Q: What are the two sequences?

A: The target, an SGNH domain-containing protein from Caenorhabditis: MTKSNIQDDPVYKTMKTQMLKFIKNIKFKLYILDALPRHHRKIFDIVPLLKNHTSPEKIDKLMIKPDNFEMARKRHAQLIKDCNLEIPGKCVLVDYKPEFFQKSTNSYRYFDEKGISYWTQGHHLSPHGIEHVRHVWTDICRKL

The starting design, a 63-residue minibinder: MDEDISPEELARRLKKLLSKALKSEVFLDGWFKYGNKWLFIFSFEFDDDDDFEFVVIVNDKDE

Predicted complex (target, then binder):
Amino acid sequence: MTKSNIQDDPVYKTMKTQMLKFIKNIKFKLYILDALPRHHRKIFDIVPLLKNHTSPEKIDKLMIKPDNFEMARKRHAQLIKDCNLEIPGKCVLVDYKPEFFQKSTNSYRYFDEKGISYWTQGHHLSPHGIEHVRHVWTDICRKL
Amino acid sequence: MDEDISPEELARRLKKLLSKALKSEVFLDGWFKYGNKWLFIFSFEFDDDDDFEFVVIVNDKDE
């Protein structure tokens, strides 16, 4: 039998051990956010760039780190499987990709057409970002 | 006997419990309300630049 490569990943092993123990001690479902490309921590003003006709794609490259978020997605996918084997229905994967991905450029966009960022430098959604994804959560809450 | 706690206090208690259970610093990234539900957004960092984020949904009413 060949083991999954992800099951041997030290980061995943830690994640699995901690999360499977944790889910046994809570009454709530966990709504796990799937990974997105991470953004740089540097603050810059997007509005002047748009006024100077900088392409949105160039701005994306300034905002978004070139990182391997796909490994994080593999870990999350495996965690959902292992979680639900342990406690059926306990872990739910939620994916913000549709809210940020631009099919026309095949790339992620982290600001709106006015240059207002969906993210803070602290690696979490700004109030503007929360409003952008709110419908994901209201749809989930309606089904509960 | 049971008193409603504020969402801020509930978030602090959840953060403390989550940090202890995960043996890692857990951040409260935000929260918001929809109807009678509170949604708390937490994150913590695994190595390899993996920011793990999850949401806990809590009814605002006790049983």
């Amino acid at each position: 039998m060949t083991k999954s490569n992800i099951q041997d990943d030290p980061v995943y092993k830690t994640m699995k051990t901690q999360m499977l123990k944790f889910i046994k001690n809570i009454k709530f479902k966990l709504y796990i956010l799937d990974a997105l490309p991470r953004h740089h921590r540097k603050i810059f003003d997007i509005v002047p760039l748009l006024k100077n006709h900088t392409s949105p794609e160039k701005i994306d490259k300034l905002m978004i780190k070139p990182d391997n978020f796909e490994m994080a997605r593999k870990r999350h996918a495996q965690l959902i499987k292992d979680c639900n084997l342990e406690i059926p229905g306990k872990c739910v994967l939620v994916d913000y990709k549709p809210e940020f991905f631009q099919k026309s450029t095949n790339s992620y966009r982290y600001f709106d057409e006015k240059g207002i960022s969906y993210w803070t430098q602290g690696h979490h959604l700004s109030p503007h970002g929360i409003e952008h994804v709110r419908h994901v959560w209201t749809d989930i809450c309606r089904k509960l | 006997m049971d008193e409603d706690i504020s969402p801020e206090e509930l978030a602090r208690r959840l953060k403390k419990l989550l940090s202890k259970a995960l043996k890692s610093e857990v951040f409260l990234d935000g929260w918001f309300k929809y109807g009678n539900k509170w949604l708390f957004i937490f994150s913590f960092e695994f190595d390899d630049d993996d920011d793990f984020e999850f949401v806990v949904i809590v009814n605002d009413k006790d049983e």

Q: Where does it sit?

A: Binder strand 3 pairs with the target's Tyr31 and Leu33, flanked by target helices bearing Phe22 and Trp137. Acidic binder residues face the target's Arg38 and Arg75. All structures and outcomes here are computed, not measured.

Q: Each step mutates the binder and is compared with the best design so far. Is p.Leu39Arg with p.Asp50Leu neutral for binding?

A: No, it is predicted to be very detrimental, with no reliable pose. Binder Leu39 packs against target Trp137 and Cys141, while binder Asp50 pairs with target Arg75 and His76. Putting charge on a greasy patch and removing a salt bridge could both hurt.

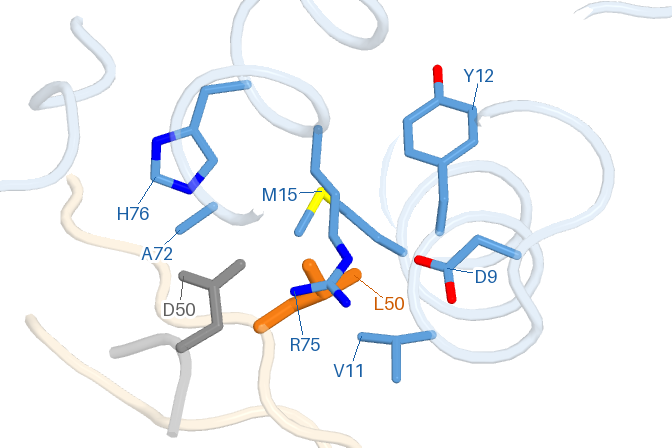
p.Asp50Leu overlaid on the earlier pose, with the old side chain gray, the new one orange, and target residues including Arg75 and His76 blue. These views use one predicted model apiece and draw its polar contacts as dashes; the description keeps to bonds found in a majority of the models.

Q: Explain what p.Leu22Ile with p.Phe44Tyr does.

A: It enhances predicted binding and becomes the best design so far. In helix 1, Ile22 trades a backbone hydrogen bond to target Gln18 for packing against target Gln18, Lys21 and Phe22. In strand 2, Tyr44 shifts from target Met19 to Gln18, a suitably polar neighbour. Neither mutation can be credited alone.

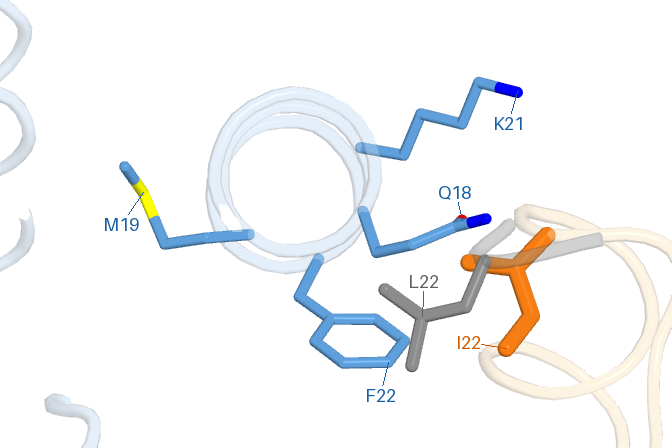
p.Leu22Ile with target Gln18, Met19, Lys21 and Phe22.

Q: Are p.Leu18Asn, p.Asp29Glu and p.Glu45Asn together favourable or unfavourable?

A: Strongly unfavourable, by prediction. Binder position 18 loses target Phe22 and Ile26, probably because asparagine is too polar for them. Glu29 retains the hydrogen bond to target His124, and position 45 loses only a faint contact with target Arg41.

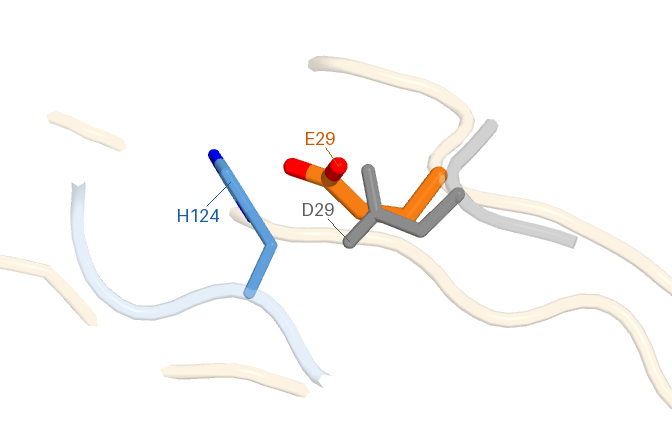
p.Asp29Glu with target His124.

Q: Can I order p.Leu18Met with p.Asp50Glu without worrying about losing binding?

A: Predicted binding holds about steady, and neither is kept. Binder Met18 still covers target Phe22 and Ile26, while Glu50 moves its salt bridge from target Arg38 to Arg75. Both preserve the original chemistry.

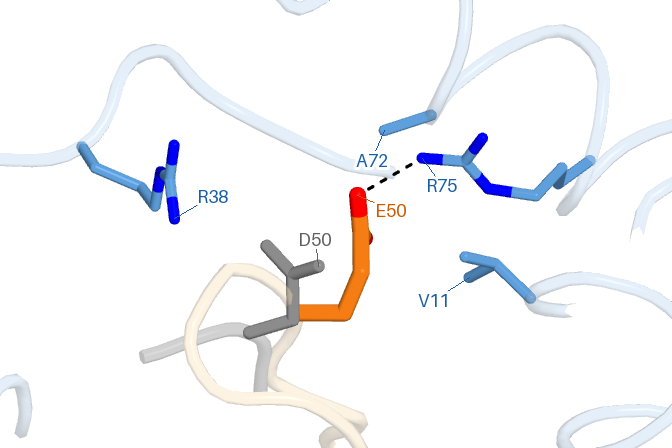
p.Asp50Glu with target Val11, Arg38, Ala72 and Arg75.

Q: How does p.Leu14Trp with p.Val26Phe alter the interaction?

A: The modelled interaction is greatly diminished. Binder position 14 still meets target Phe28, and loop position 26 still meets target Phe22. However, binder Phe52 and Phe54 lose some packing, so the added bulk may displace strand 3.

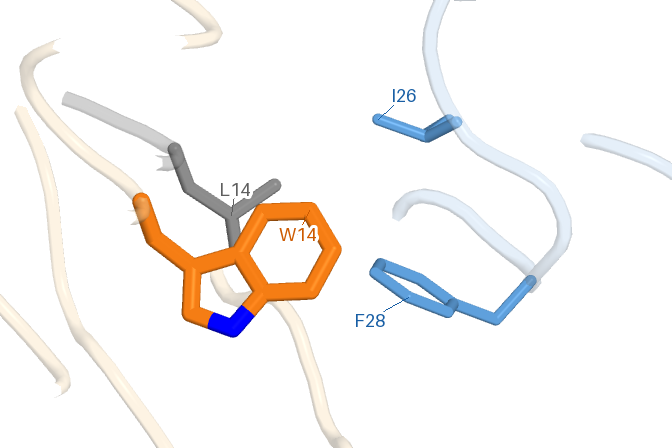
p.Leu14Trp with target Ile26 and Phe28.

Q: Claim: combining p.Asp29Thr, p.Glu45Asp and p.Val55Trp makes a better binder. Agree?

A: Disagree; it is predicted to be far worse, with no dependable placement. Binder Asp29 hydrogen-bonds to target His124, and Glu45 grazes target Arg41. Binder Val55 pairs with target Tyr31 through the backbone and packs against target Trp137, where tryptophan may not fit.

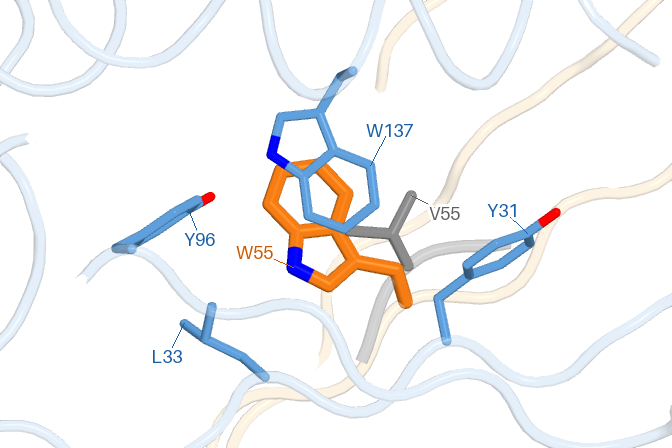
p.Val55Trp with target Tyr31, Leu33, Tyr96 and Trp137.

Q: Is p.Leu39Gln with p.Val55Thr a neutral change?

A: No, predicted binding falls sharply, and the pose is uncertain. Both original side chains lie against target Trp137. The replacements are similar in size but polar, suggesting that this surface needs hydrophobic cover.

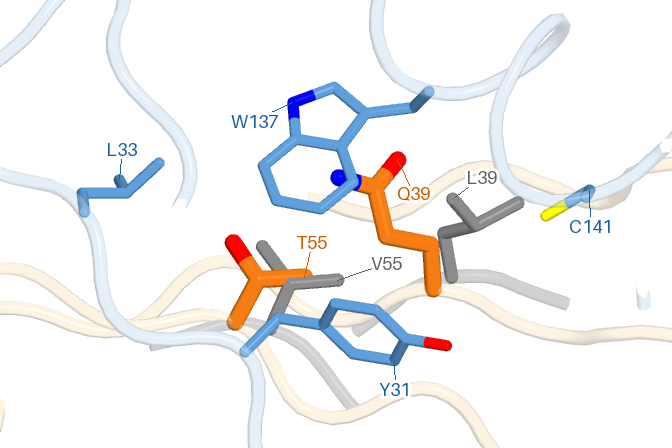
p.Val55Thr and p.Leu39Gln with target Tyr31, Leu33, Trp137 and Cys141.

Q: What do p.Phe32Val, p.Leu39Lys and p.Ser43Leu do together?

A: They severely impair predicted binding, leaving no trustworthy pose. Binder Phe32 covers target Arg134 and Trp137, which valine may be too short to do. Lys39 brings charge to the same patch, and Leu43 replaces a serine that brushes target His124. The blame cannot be divided.

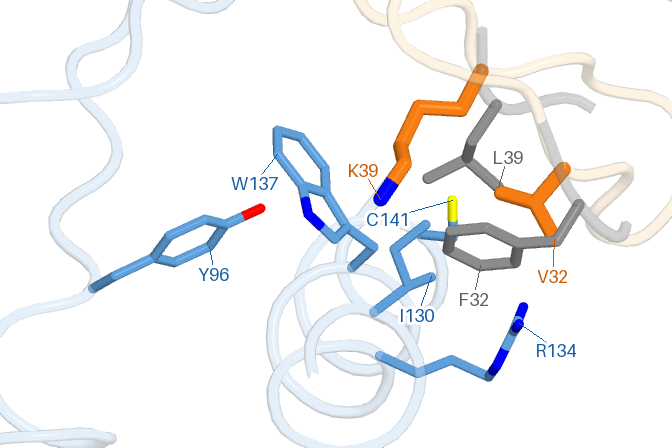
p.Leu39Lys and p.Phe32Val with target residues including Arg134, Trp137 and Cys141.

Q: Is p.Glu45Asn with p.Glu53Tyr favourable or unfavourable?

A: Unfavourable in the model. Binder Tyr53 keeps its backbone pairing with target Leu33, adds packing against target Trp119 and His123, and hydrogen-bonds to the latter's backbone. Position 45 still skims target Arg41. These contacts don't explain the decline, though losing two acids near target arginines might.

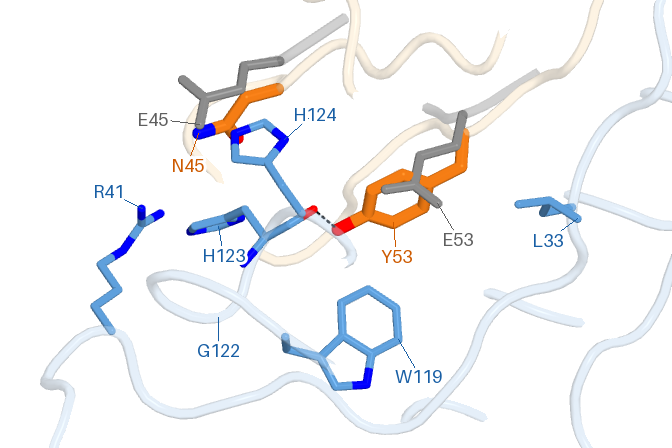
p.Glu53Tyr and p.Glu45Asn with target residues including Leu33, Arg41, Trp119 and His123.

Q: Can I order p.Leu39Ile without losing binding?

A: Binding is expected to improve, and this becomes the best design so far. Binder Ile39 touches the same target Trp137 and Cys141 as leucine. Unlike arginine, glutamine or lysine, it stays hydrophobic, and its beta-branching may suit strand 2 better.

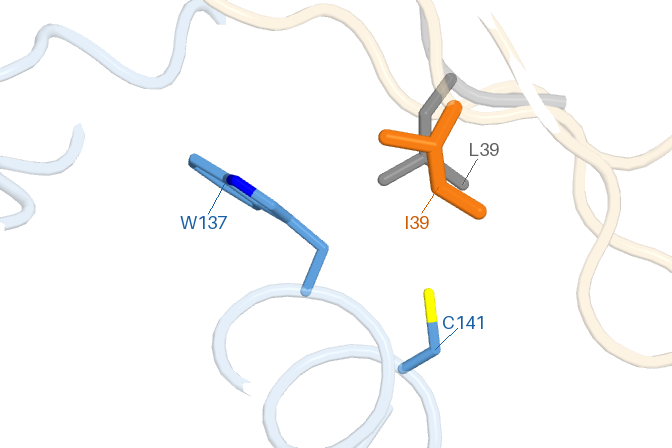
p.Leu39Ile with target Trp137 and Cys141.

Q: How does p.Glu45Gln with p.Val55Leu alter the interaction?

A: The predicted interaction is much diminished, with no credible pose. Binder Glu45 now forms a salt bridge with target Arg41, which glutamine cannot. Leu55 is hydrophobic but may fit less well than valine against target Trp137. Either could be responsible.

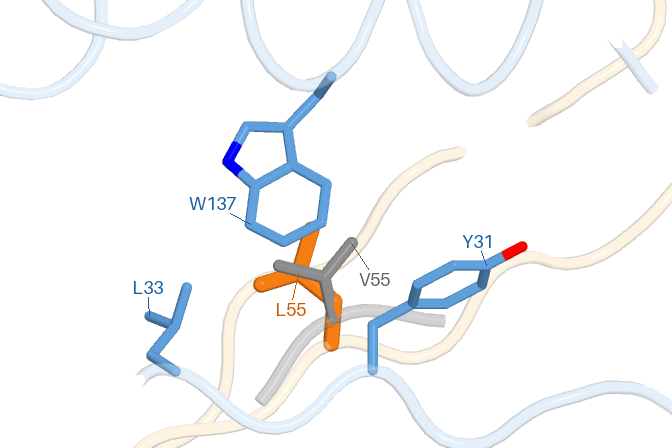
p.Val55Leu with target Tyr31, Leu33 and Trp137.

Q: Claim: p.Ile57Tyr beats the best design so far. Agree?

A: Disagree; it is computed to bind far worse. This strand 3 position keeps target Cys141 and Leu144 but swaps target Tyr31 for Phe28, which binder Val56 then loses. The ring probably overfills a space that suits isoleucine.

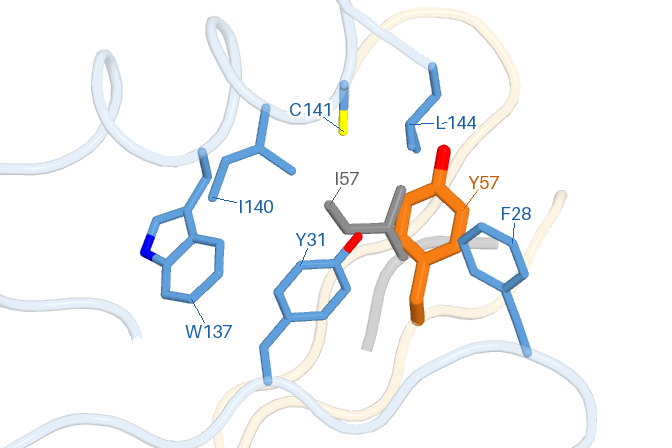
p.Ile57Tyr with target residues including Phe28, Tyr31, Cys141 and Leu144.

Q: Is p.Met1Pro with p.Leu17Tyr neutral?

A: No, it is predicted to be detrimental. The binder's first residue loses a glancing contact with target Lys27. In helix 1, Tyr17 adds a hydrogen bond to target Asn25, which leucine only packs against, while binder Val26 loses target Phe22.

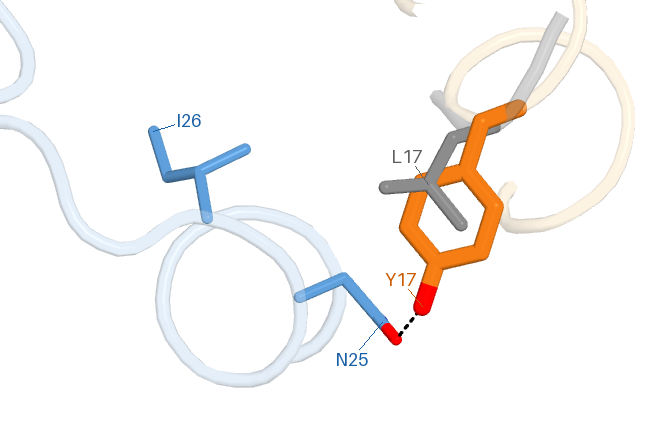
p.Leu17Tyr with target Asn25 and Ile26.

Q: What does p.Leu17Tyr do alone?

A: It also impairs predicted binding, so the proline isn't needed for a loss. Binder Tyr17 hydrogen-bonds to the backbone of target Asn25 and reaches target Ile26, but binder Val26 again leaves target Phe22. The larger ring may shift the helix.

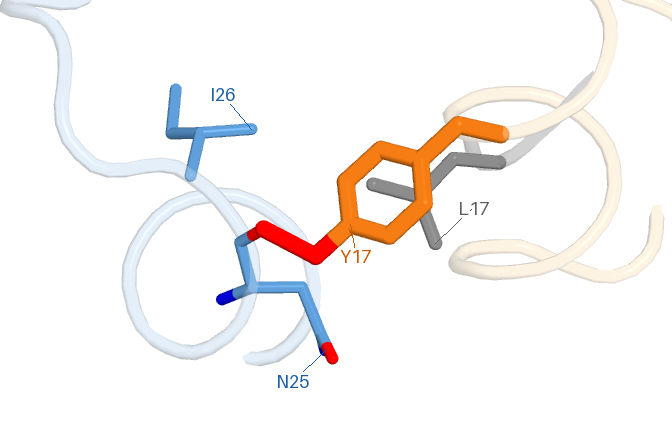
p.Leu17Tyr alone, with target Asn25 and Ile26.

Q: Is p.Asp47Phe favourable or unfavourable?

A: Neither; it looks neutral in the predictions and isn't kept. This binder loop position goes from grazing target Val11 to packing against target Val11 and Thr14, apparently without net benefit.

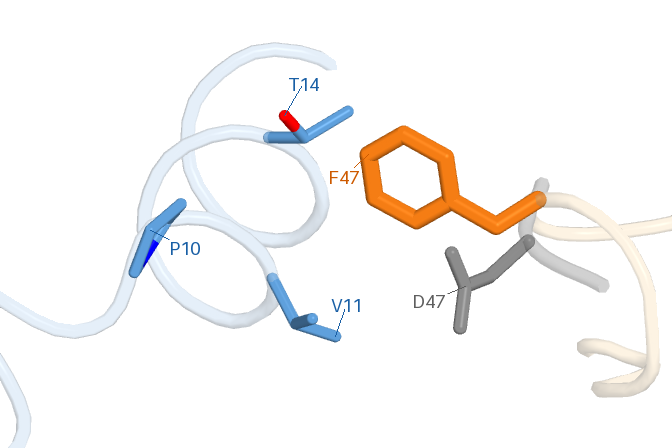
p.Asp47Phe with target Pro10, Val11 and Thr14.

Q: Can I order p.Phe27Ala without losing binding?

A: Binding is expected to stay about the same. Binder Phe27, in strand 1, packs against target His124 and alanine doesn't, so that contact seems dispensable. With no gain, the phenylalanine stays.

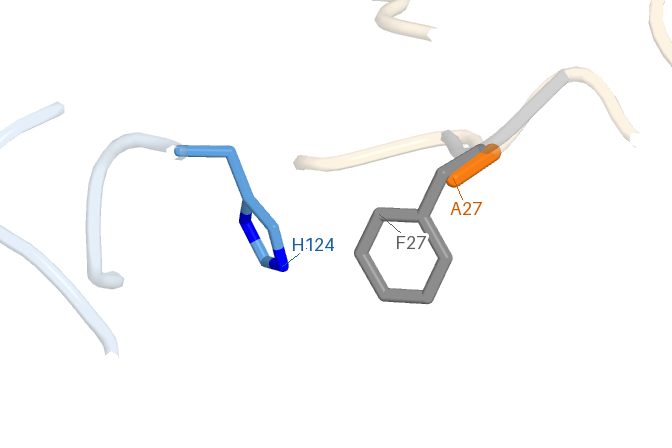
p.Phe27Ala with target His124.

Q: How do p.Leu18Phe, p.Phe32Tyr and p.Phe46Val together alter the interaction?

A: The predicted interaction is enhanced, and all three are kept. Binder Phe18 maintains hydrophobic cover of target Phe22 and Ile26. Tyr32 preserves its ring packing, including on target Trp137, and adds hydrogen bonds to the backbone of target Ile130 and Arg134. Val46 touches target Val11 and Thr14 as well as Met15. Their separate contributions are unknown.

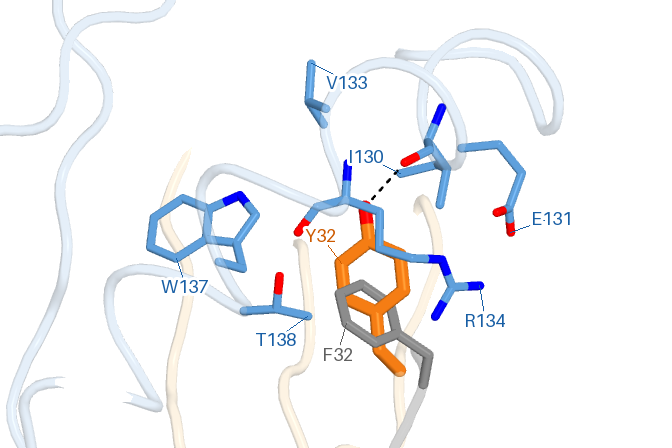
p.Phe32Tyr with target residues including Ile130, Arg134 and Trp137.

Q: Which design is best overall?

A: That one, predicted to bind far better than the start. It carries p.Leu18Phe, p.Leu22Ile, p.Phe32Tyr, p.Leu39Ile, p.Phe44Tyr and p.Phe46Val.

Its sequence: MDEDISPEELARRLKKLFSKAIKSEVFLDGWYKYGNKWIFIFSYEVDDDDDFEFVVIVNDKDE

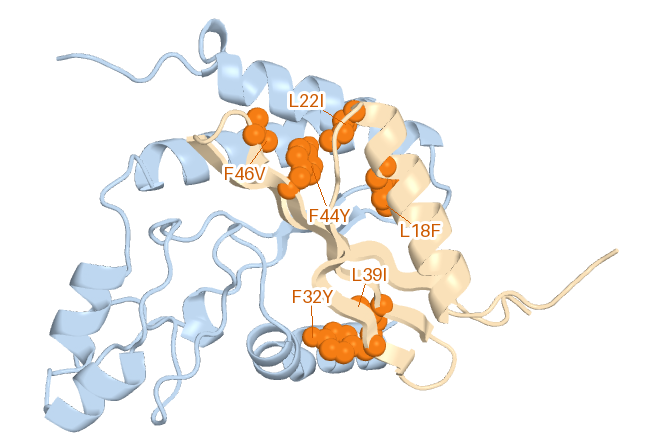
The final complex, target pale blue and binder pale orange, with side chains that differ from the start as orange spheres.

Q: What does this target want from a binder?

A: The predictions favor a strand paired with target Tyr31 and Leu33 through binder positions 55 and 53. Beside it, the target's Trp137 and Cys141 patch suits compact, branched hydrophobics (binder Ile39, Val55 and Ile57) and an aromatic at binder position 32. Target Phe22 suits nonpolar cover from binder positions 18, 22, 52 and 54, while target Arg38, Arg41 and Arg75 suit acids such as binder Glu45, Asp50 and Asp51.

They disfavor tyrosine at binder positions 17 and 57. On the weaker evidence of combined mutations, also avoid polar residues at binder positions 18 and 39, replacing Val55, or enlarging 14 and 26 together.